Target, the KH type-2 domain of the GTPase Era from Borrelia duttonii: LKEELPYSIYTEIEILEDRENKFFIKANIIVAGESQKGIIVGKGGKGIKSIGEESRKIISKILEKKCNLFLQVKLRK

Starting nanobody (VHH): EVQLVESGGGVVQPGGSLRLSCAASGFTFSSRSMYWYRQAAGIERELIAAISSSGETLYVDSVKGRFTISRDNSENTMYLQMNSLRAEDTGLYYCARRQGSGNDMDGGGPDGLSWGQGTLVTVSS

In silico complex, binder last:
């Protein structure tokens, strides 16, 4: 994520639950405008799916437990 | 055996600060991720911050920007710097680590954690 996120993009964790088999995580990627949203989401949603797959691996290493990760892209404000 | 001892809790006014410590023993601290949980009265323990062995951090929104998790691997100690404390931050604060190991870490929820007895933080005016 470090190499792919501009400094104006932030992540917020809305839900973080330690469930029996996996963590359940809902997170929001906050962008400054529609241009950044389009870049992150990508064509057919492939951009955000790719970010989600990478993010899930990183978060699972941090938490030492597998997780279900749901990402949304939202505009700042 | 794994032991985790929290300290640094106390009574503070809203807007105040506290620094919690977690002294760890019985495992290779530098190779493990560590967690801070908190438990308010009548509520399940909730994960509020985590730090990986290499120092990567994760926070829930309710504490992001106010709390900072850190670690000192040479002292086998994890810290939680809590700033801008609010009444809703009142509770028992626990440090924890996941009992399992390896990439396939499927511990059963909170039951898959080792934790200490907790340190009480009370935010009241």
């Amino acid at each position: 994520l470090k190499e792919e996120l501009p400094y104006s993009i932030y992540t917020e964790i809305e839900i973080l639950e330690d469930r029996e088999n996996k963590f359940f995580i809902k997170a929001n990627i906050i962008v400054a405008g529609e241009s950044q949203k389009g870049i992150i989401v990508g064509k057919g949603g492939k951009g955000i799916k790719s970010i989600g797959e990478e993010s899930r691996k990183i978060i699972s290493k941090i938490l030492e437990k597998k997780c279900n990760l749901f990402l949304q892209v939202k505009l700042r404000k | 055996e794994v032991q985790l001892v929290e300290s640094g809790g106390g009574v503070v006014q809203p807007g105040g600060s506290l620094r919690l410590s977690c002294a760890a023993s019985g495992f290779t601290f530098s190779s493990r991720s560590m967690y801070w949980y908190r438990q308010a009265a009548g509520i399940e323990r909730e994960l509020i911050a985590a730090i990986s062995s290499s120092g990567e951090t994760l926070y829930v929104d309710s504490v992001k920007g106010r709390f900072t998790i850190s670690r000192d691997n040479s002292e086998n100690t994890m810290y939680l710097q809590m700033n801008s404390l609010r009444a809703e931050d009142t509770g028992l604060y626990y440090c924890a680590r996941r009992q399992g190991s390896g990439n396939d870490m499927d511990g059963g929820g909170p039951d898959g954690l080792s934790w200490g007895q907790g340190t009480l933080v009370t935010v009241s005016s």

The site is a hydrophobic patch formed by target strand residues Ile13, Leu16 and Phe23 and helix residues Ile59, Ile62 and Leu63, bordered by the charged Asp18, Glu64 and Lys65. The starting nanobody meets it with all three CDRs and part of its framework. Numbering is sequential along each chain, and residues belong to the nanobody unless assigned to the target.

All structures and effects described here are computed predictions, with no experimental test. Each mutant is built on and compared with the reference, the best design so far.

## Asp111Arg

Asp111, in CDR3, has no persistent contact with the target. With arginine in its place, the mutant ranks higher and becomes the reference. Arg111 finds no lasting partner either, so the contacts do not explain the gain.

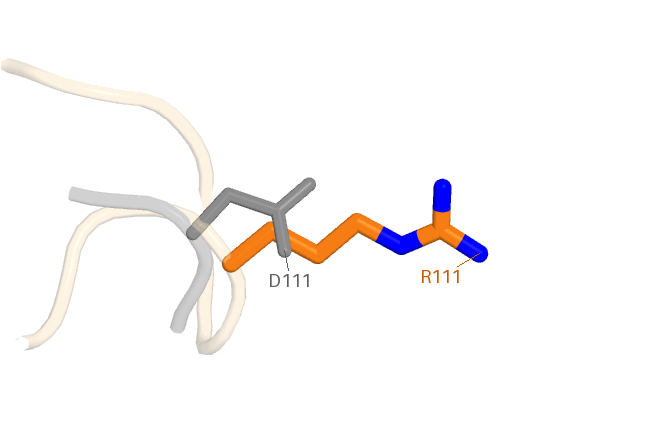
Asp111Arg, with the old side chain gray and the new one orange; target residues, blue in close-ups, are too distant to appear here. Throughout, dashed lines are the polar contacts of just the one model drawn; the text counts only contacts that most of the models share.

## Ser31Lys + Ser33Tyr + Leu58Asp

In CDR1, Ser31 grazes target Glu64, while Ser33 hydrogen-bonds to that glutamate and to the backbone of target Ile62. Leu58, in CDR2, rests on target Ile13, Ile59 and Leu63. Predicted affinity is far lower, and no reliable pose emerges. Losing the serine's bonds or burying a carboxylate could each be responsible.

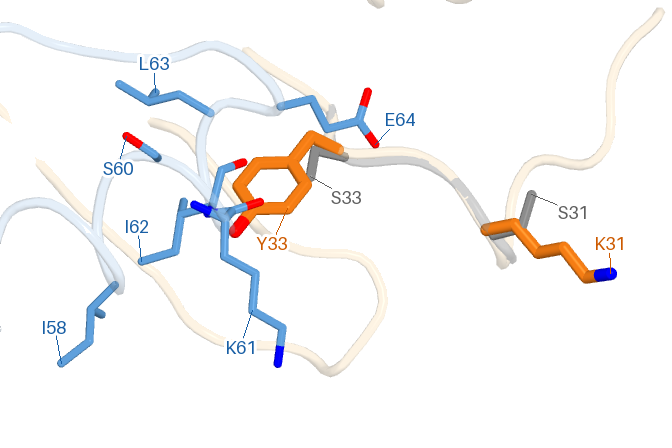
Ser33Tyr + Ser31Lys, overlaid on the earlier pose beside target Ile62, Leu63 and Glu64.

## Glu56Leu + Pro110Asn + Leu113Ala

Glu56, in CDR2, lies against target Ile62; in CDR3, Pro110 sits on target Asp18, which Leu113 only brushes. The mutant is predicted to bind far more weakly. It cannot be placed with confidence; removing proline may loosen CDR3, but no substitution is isolated.

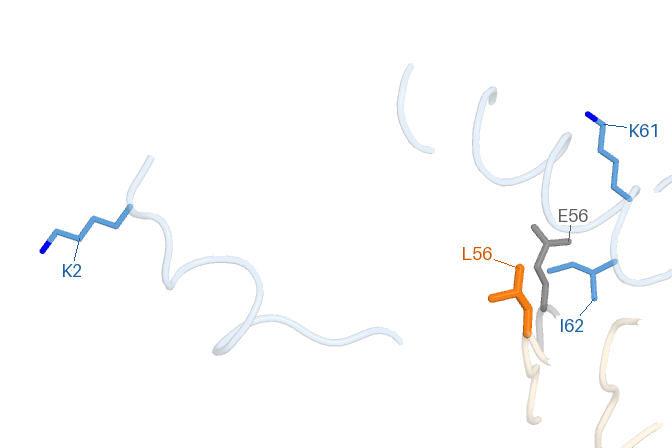
Glu56Leu near target Lys2, Lys61 and Ile62.

## Ser33Leu + Thr57Ile + Leu58Gly

Ser33 bonds to target Ile62 and Glu64, Thr57 of CDR2 skims the same isoleucine, and Leu58 covers the hydrophobic patch. The result is a large predicted loss, with no dependable pose. Leucine lacks serine's hydroxyl and glycine has no side chain to pack, either of which might account for it.

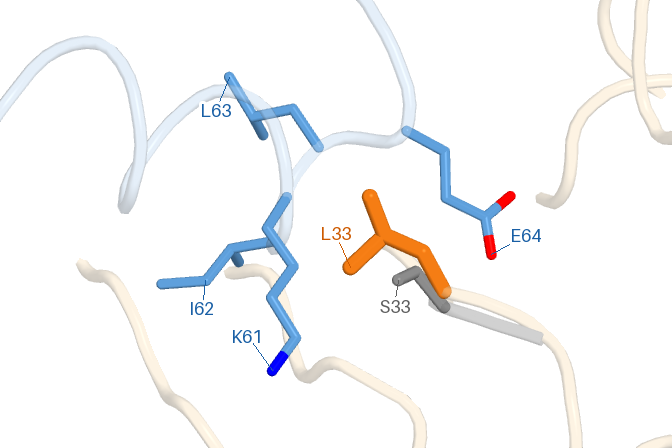
Ser33Leu, superimposed on the earlier pose near target Ile62, Leu63 and Glu64.

## Arg98Ile

Arg98, in CDR3, forms a salt bridge with target Asp18 and lies against target Lys65 despite their like charges. This mutant ranks far lower, and its placement is uncertain. The salt bridge probably outweighs any repulsion from the lysine, and a short, branched hydrocarbon cannot replace it.

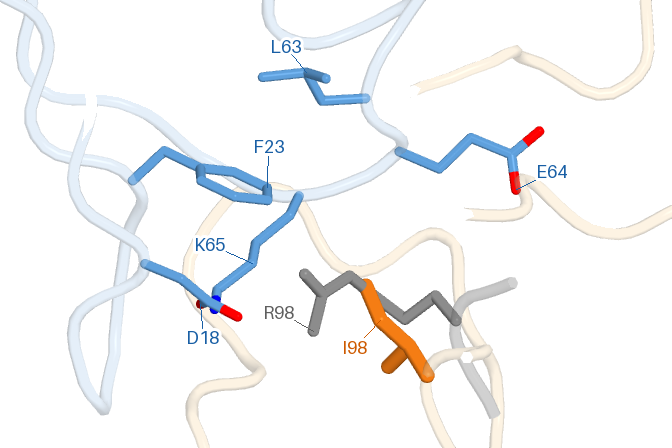
Arg98Ile among target Asp18, Phe23, Glu64 and Lys65.

## Thr57Tyr

Thr57 makes only marginal contact with target Ile62. Predicted affinity is essentially unchanged, and the reference stands. Tyr57 likewise just reaches that isoleucine, against which Leu58 now also packs. The position seems to have room for a ring without drawing any benefit from it here.

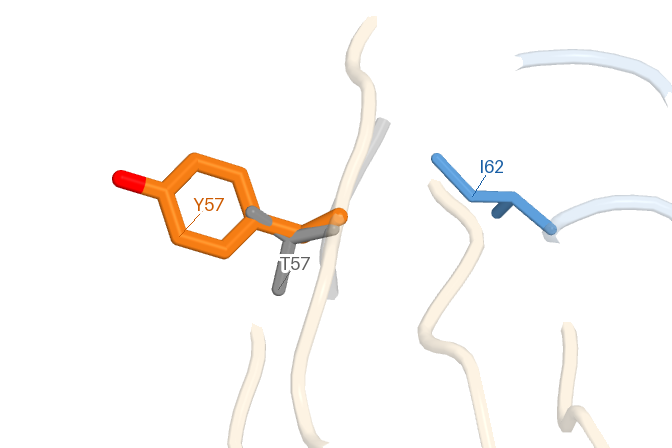
Thr57Tyr beside target Ile62.

## Met105Leu

Met105, in CDR3, leans on target Glu64. The mutant ranks about level with the reference and is not adopted. The shorter leucine scarcely reaches the glutamate, suggesting that this contact contributes little.

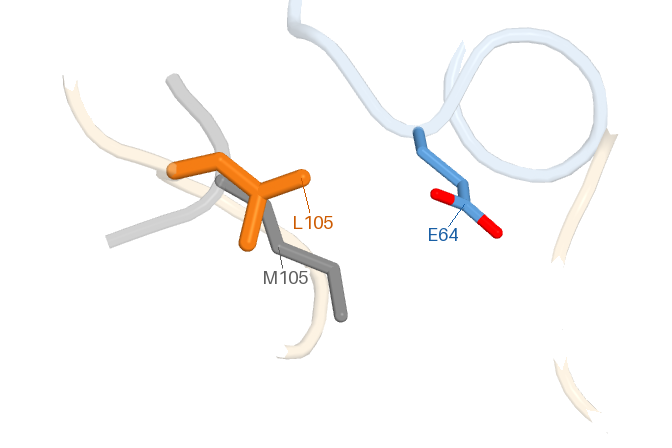
Met105Leu beside target Glu64.

## Tyr35Leu + Ala50Phe + Gly109Glu

Tyr35, in CDR1, contacts target Phe23 and Leu63 and hydrogen-bonds to the latter's backbone. Ala50, in CDR2, grazes target Ile62 and Leu63, and Gly109, in CDR3, shares a backbone hydrogen bond with target Arg19. The mutant is predicted to bind more weakly. Its pose differs: Leu35 meets target Phe70, Phe50 meets target Phe24 and Phe70, and Glu109 has no stable partner. The reshaped surface may fit the original site less well.

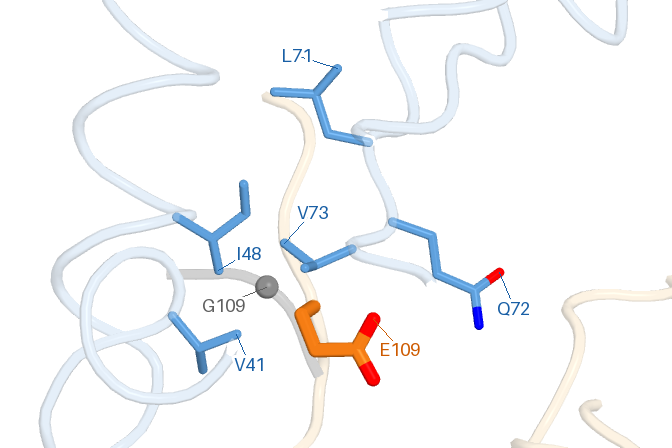
Gly109Glu, with the old binder overlaid on the new pose, near target Val41, Ile48, Leu71, Gln72 and Val73.

## Arg32Lys + Arg98Met + Gly107Ala

Arg32 of CDR1 and Arg98 form salt bridges with target Glu64 and Asp18, respectively, and the Gly107 backbone in CDR3 bonds to target Lys65. A large predicted loss follows, leaving the pose unresolved. Like isoleucine, methionine at 98 cannot pair with an aspartate, although the other substitutions may contribute.

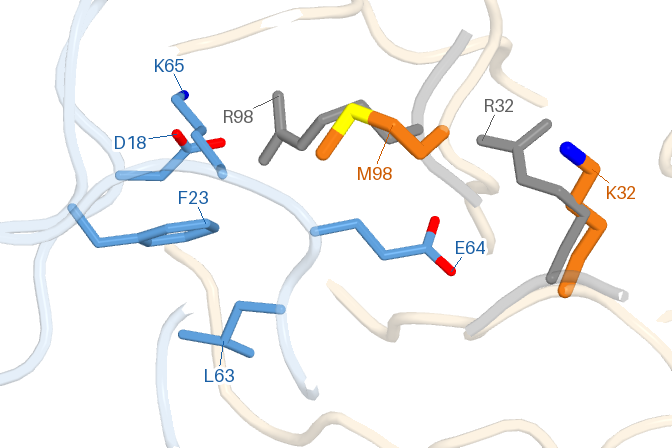
Arg98Met + Arg32Lys near target Asp18, Glu64 and Lys65.

## Tyr35Phe

Tyr35 offers its ring to target Phe23 and Leu63 and its hydroxyl to the latter's backbone. Predicted affinity stays about the same, so tyrosine is kept. Phe35 retains only the packing with target Leu63; Leu58 and Arg98 gain packing with target Ile62 and Glu64, respectively, while framework Asp61 loses its packing with target Ile13. The hydroxyl appears dispensable.

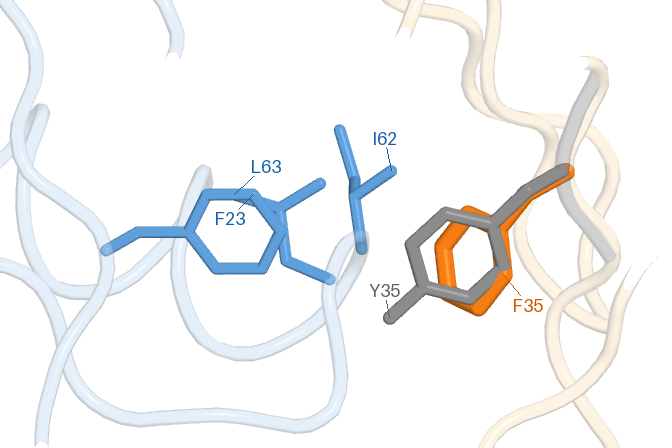
Tyr35Phe beside target Phe23, Ile62 and Leu63.

## Leu58Tyr

Leu58 nestles among target Ile13, Ile59 and Leu63. With tyrosine there, the nanobody is predicted to bind far more weakly and has no convincing pose. The space between helix and strand probably suits a medium aliphatic side chain, consistent with the losses in mutants carrying aspartate or glycine.

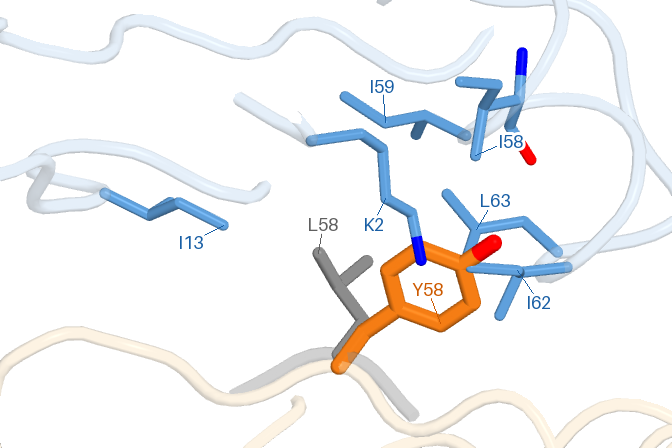
Leu58Tyr, overlaid on the earlier pose among target Ile13, Ile59, Ile62 and Leu63.

## Ser33His

Ser33 bonds to the backbone of target Ile62 and, through both side chain and backbone, to target Glu64. The mutant ranks lower. His33 touches both residues but hydrogen-bonds to neither. Tyr35 picks up bonds to them, yet Arg98 loses its salt bridge with target Asp18, so the larger ring seems to unsettle the wider interface.

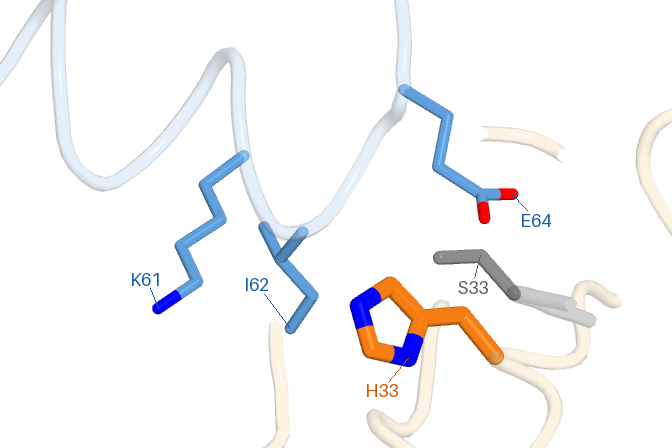
Ser33His beside target Lys61, Ile62 and Glu64.

## Ser33Ala

This substitution removes the hydroxyl through which Ser33 engages target Ile62 and Glu64. Predicted affinity is lower. Ala33 keeps the backbone bond and packing with the glutamate, and the Gly108 backbone gains a bond to target Lys65. Because alanine adds no bulk, the missing side-chain hydrogen bonds are the likely cause.

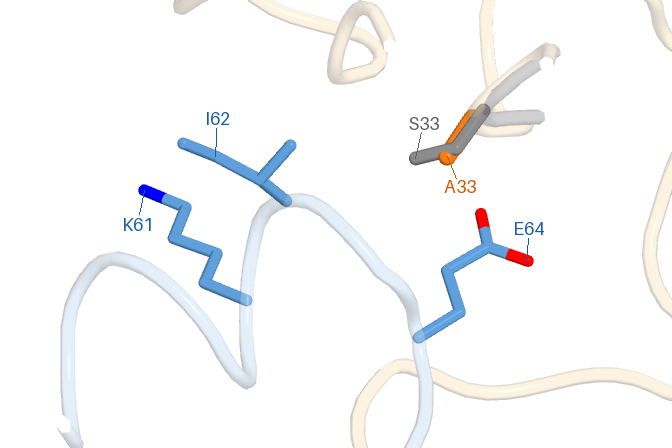
Ser33Ala beside target Lys61, Ile62 and Glu64.

## Glu56Leu + Pro110Asn + Gly112Tyr

Glu56 contacts target Ile62 and Pro110 contacts target Asp18, whereas Gly112, in CDR3, has no regular partner. The outcome is a predicted loss, without a trustworthy pose. Both mutants containing Glu56Leu + Pro110Asn rank lower, which casts suspicion on the pair without singling out either member.

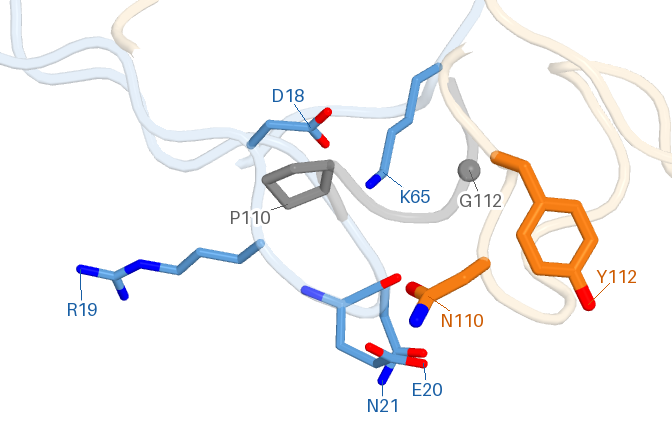
Pro110Asn + Gly112Tyr, superimposed on the earlier pose near target Asp18, Arg19, Glu20 and Asn21.

## Ser54Asp + Met105Leu + Pro110Ala

Ser54, in CDR2, makes no sustained contact, while Met105 and Pro110 rest on target Glu64 and Asp18, respectively. There is no clear predicted gain or loss, and the reference is retained. Asp54 forms a salt bridge with target Lys61, but Leu105 disengages and Ala110 only skims its partner. These effects may cancel, or each may be small; proline at 110 appears not to be essential.

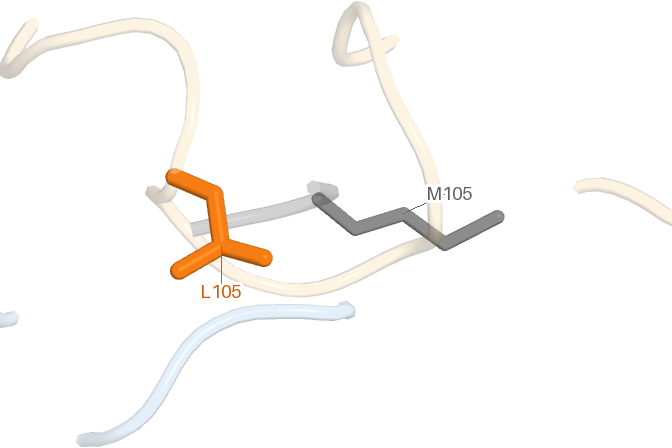
Met105Leu, with the old binder overlaid on the new pose and no target residue near enough to draw.

## Thr57Tyr + Tyr59Arg + Met105Leu

In CDR2, Thr57 and Tyr59 lightly touch target Ile62 and Ile13, respectively, and Met105 leans on target Glu64. The mutant is predicted to bind far more tightly and becomes the reference. Tyr57 now lies along target Leu1, Lys2 and Glu3, Arg59 forms a salt bridge with that glutamate, and Leu105 keeps the contact with target Glu64. Leu58 adds packing with target Ile62, while framework Lys64 and the Gly108 backbone gain hydrogen bonds to target Ser8 and Lys65, respectively.

Thr57Tyr and Met105Leu are each neutral alone, which points to Arg59 or its combination with them. The salt bridge may hold the target's N-terminal loop where the tyrosine can meet it, but Tyr59Arg is not tested separately.

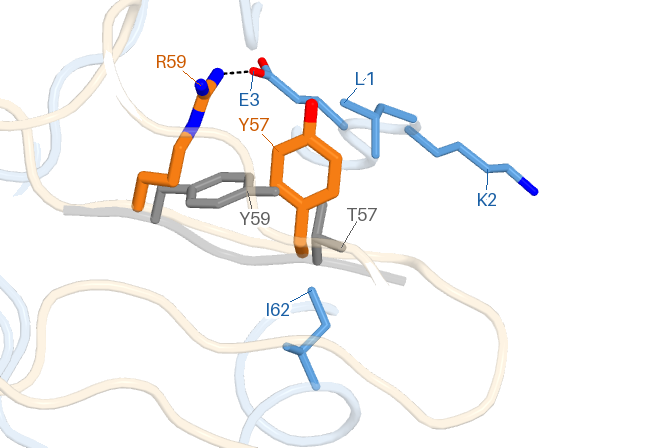
Thr57Tyr + Tyr59Arg beside target Leu1, Lys2, Glu3 and Ile62.

## Final design

The best design carries Thr57Tyr + Tyr59Arg + Met105Leu + Asp111Arg. It ranks far higher than the starting nanobody and has a confidently predicted interface.

Final sequence: EVQLVESGGGVVQPGGSLRLSCAASGFTFSSRSMYWYRQAAGIERELIAAISSSGEYLRVDSVKGRFTISRDNSENTMYLQMNSLRAEDTGLYYCARRQGSGNDLDGGGPRGLSWGQGTLVTVSS

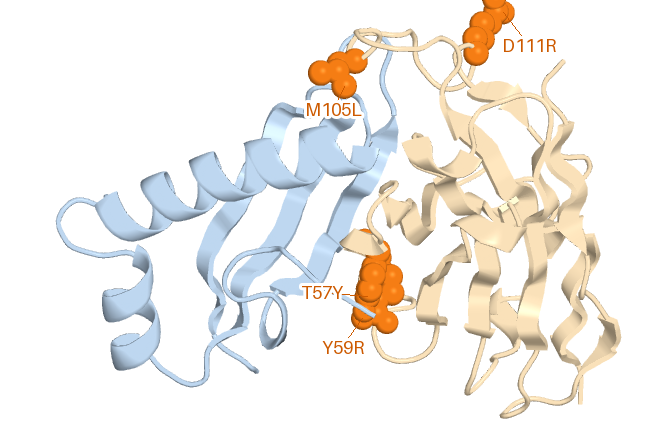
The final complex, with the target pale blue, the binder pale orange and side chains that differ from the start as orange spheres.

The predictions favor three anchors: a small hydroxyl-bearing residue at 33 for target Ile62 and Glu64, leucine at 58 for the hydrophobic patch, and arginine at 98 for target Asp18. They also favor extending CDR2 contacts to the target's N-terminal loop with Tyr57 and Arg59 together. Arg32 and framework Leu47, Val60, Asp61 and Lys64 make supporting contacts whose individual worth is untested. Position 35 accepts tyrosine or phenylalanine, and 105 methionine or leucine, while arginine is preferred to aspartate at 111 for no evident structural reason.

The predictions disfavor enlarging Ser33 or removing its hydroxyl, neutralizing Arg98, and placing tyrosine at 58. Evidence from combined substitutions also argues, less firmly, against aspartate or glycine at 58 and against Glu56Leu + Pro110Asn.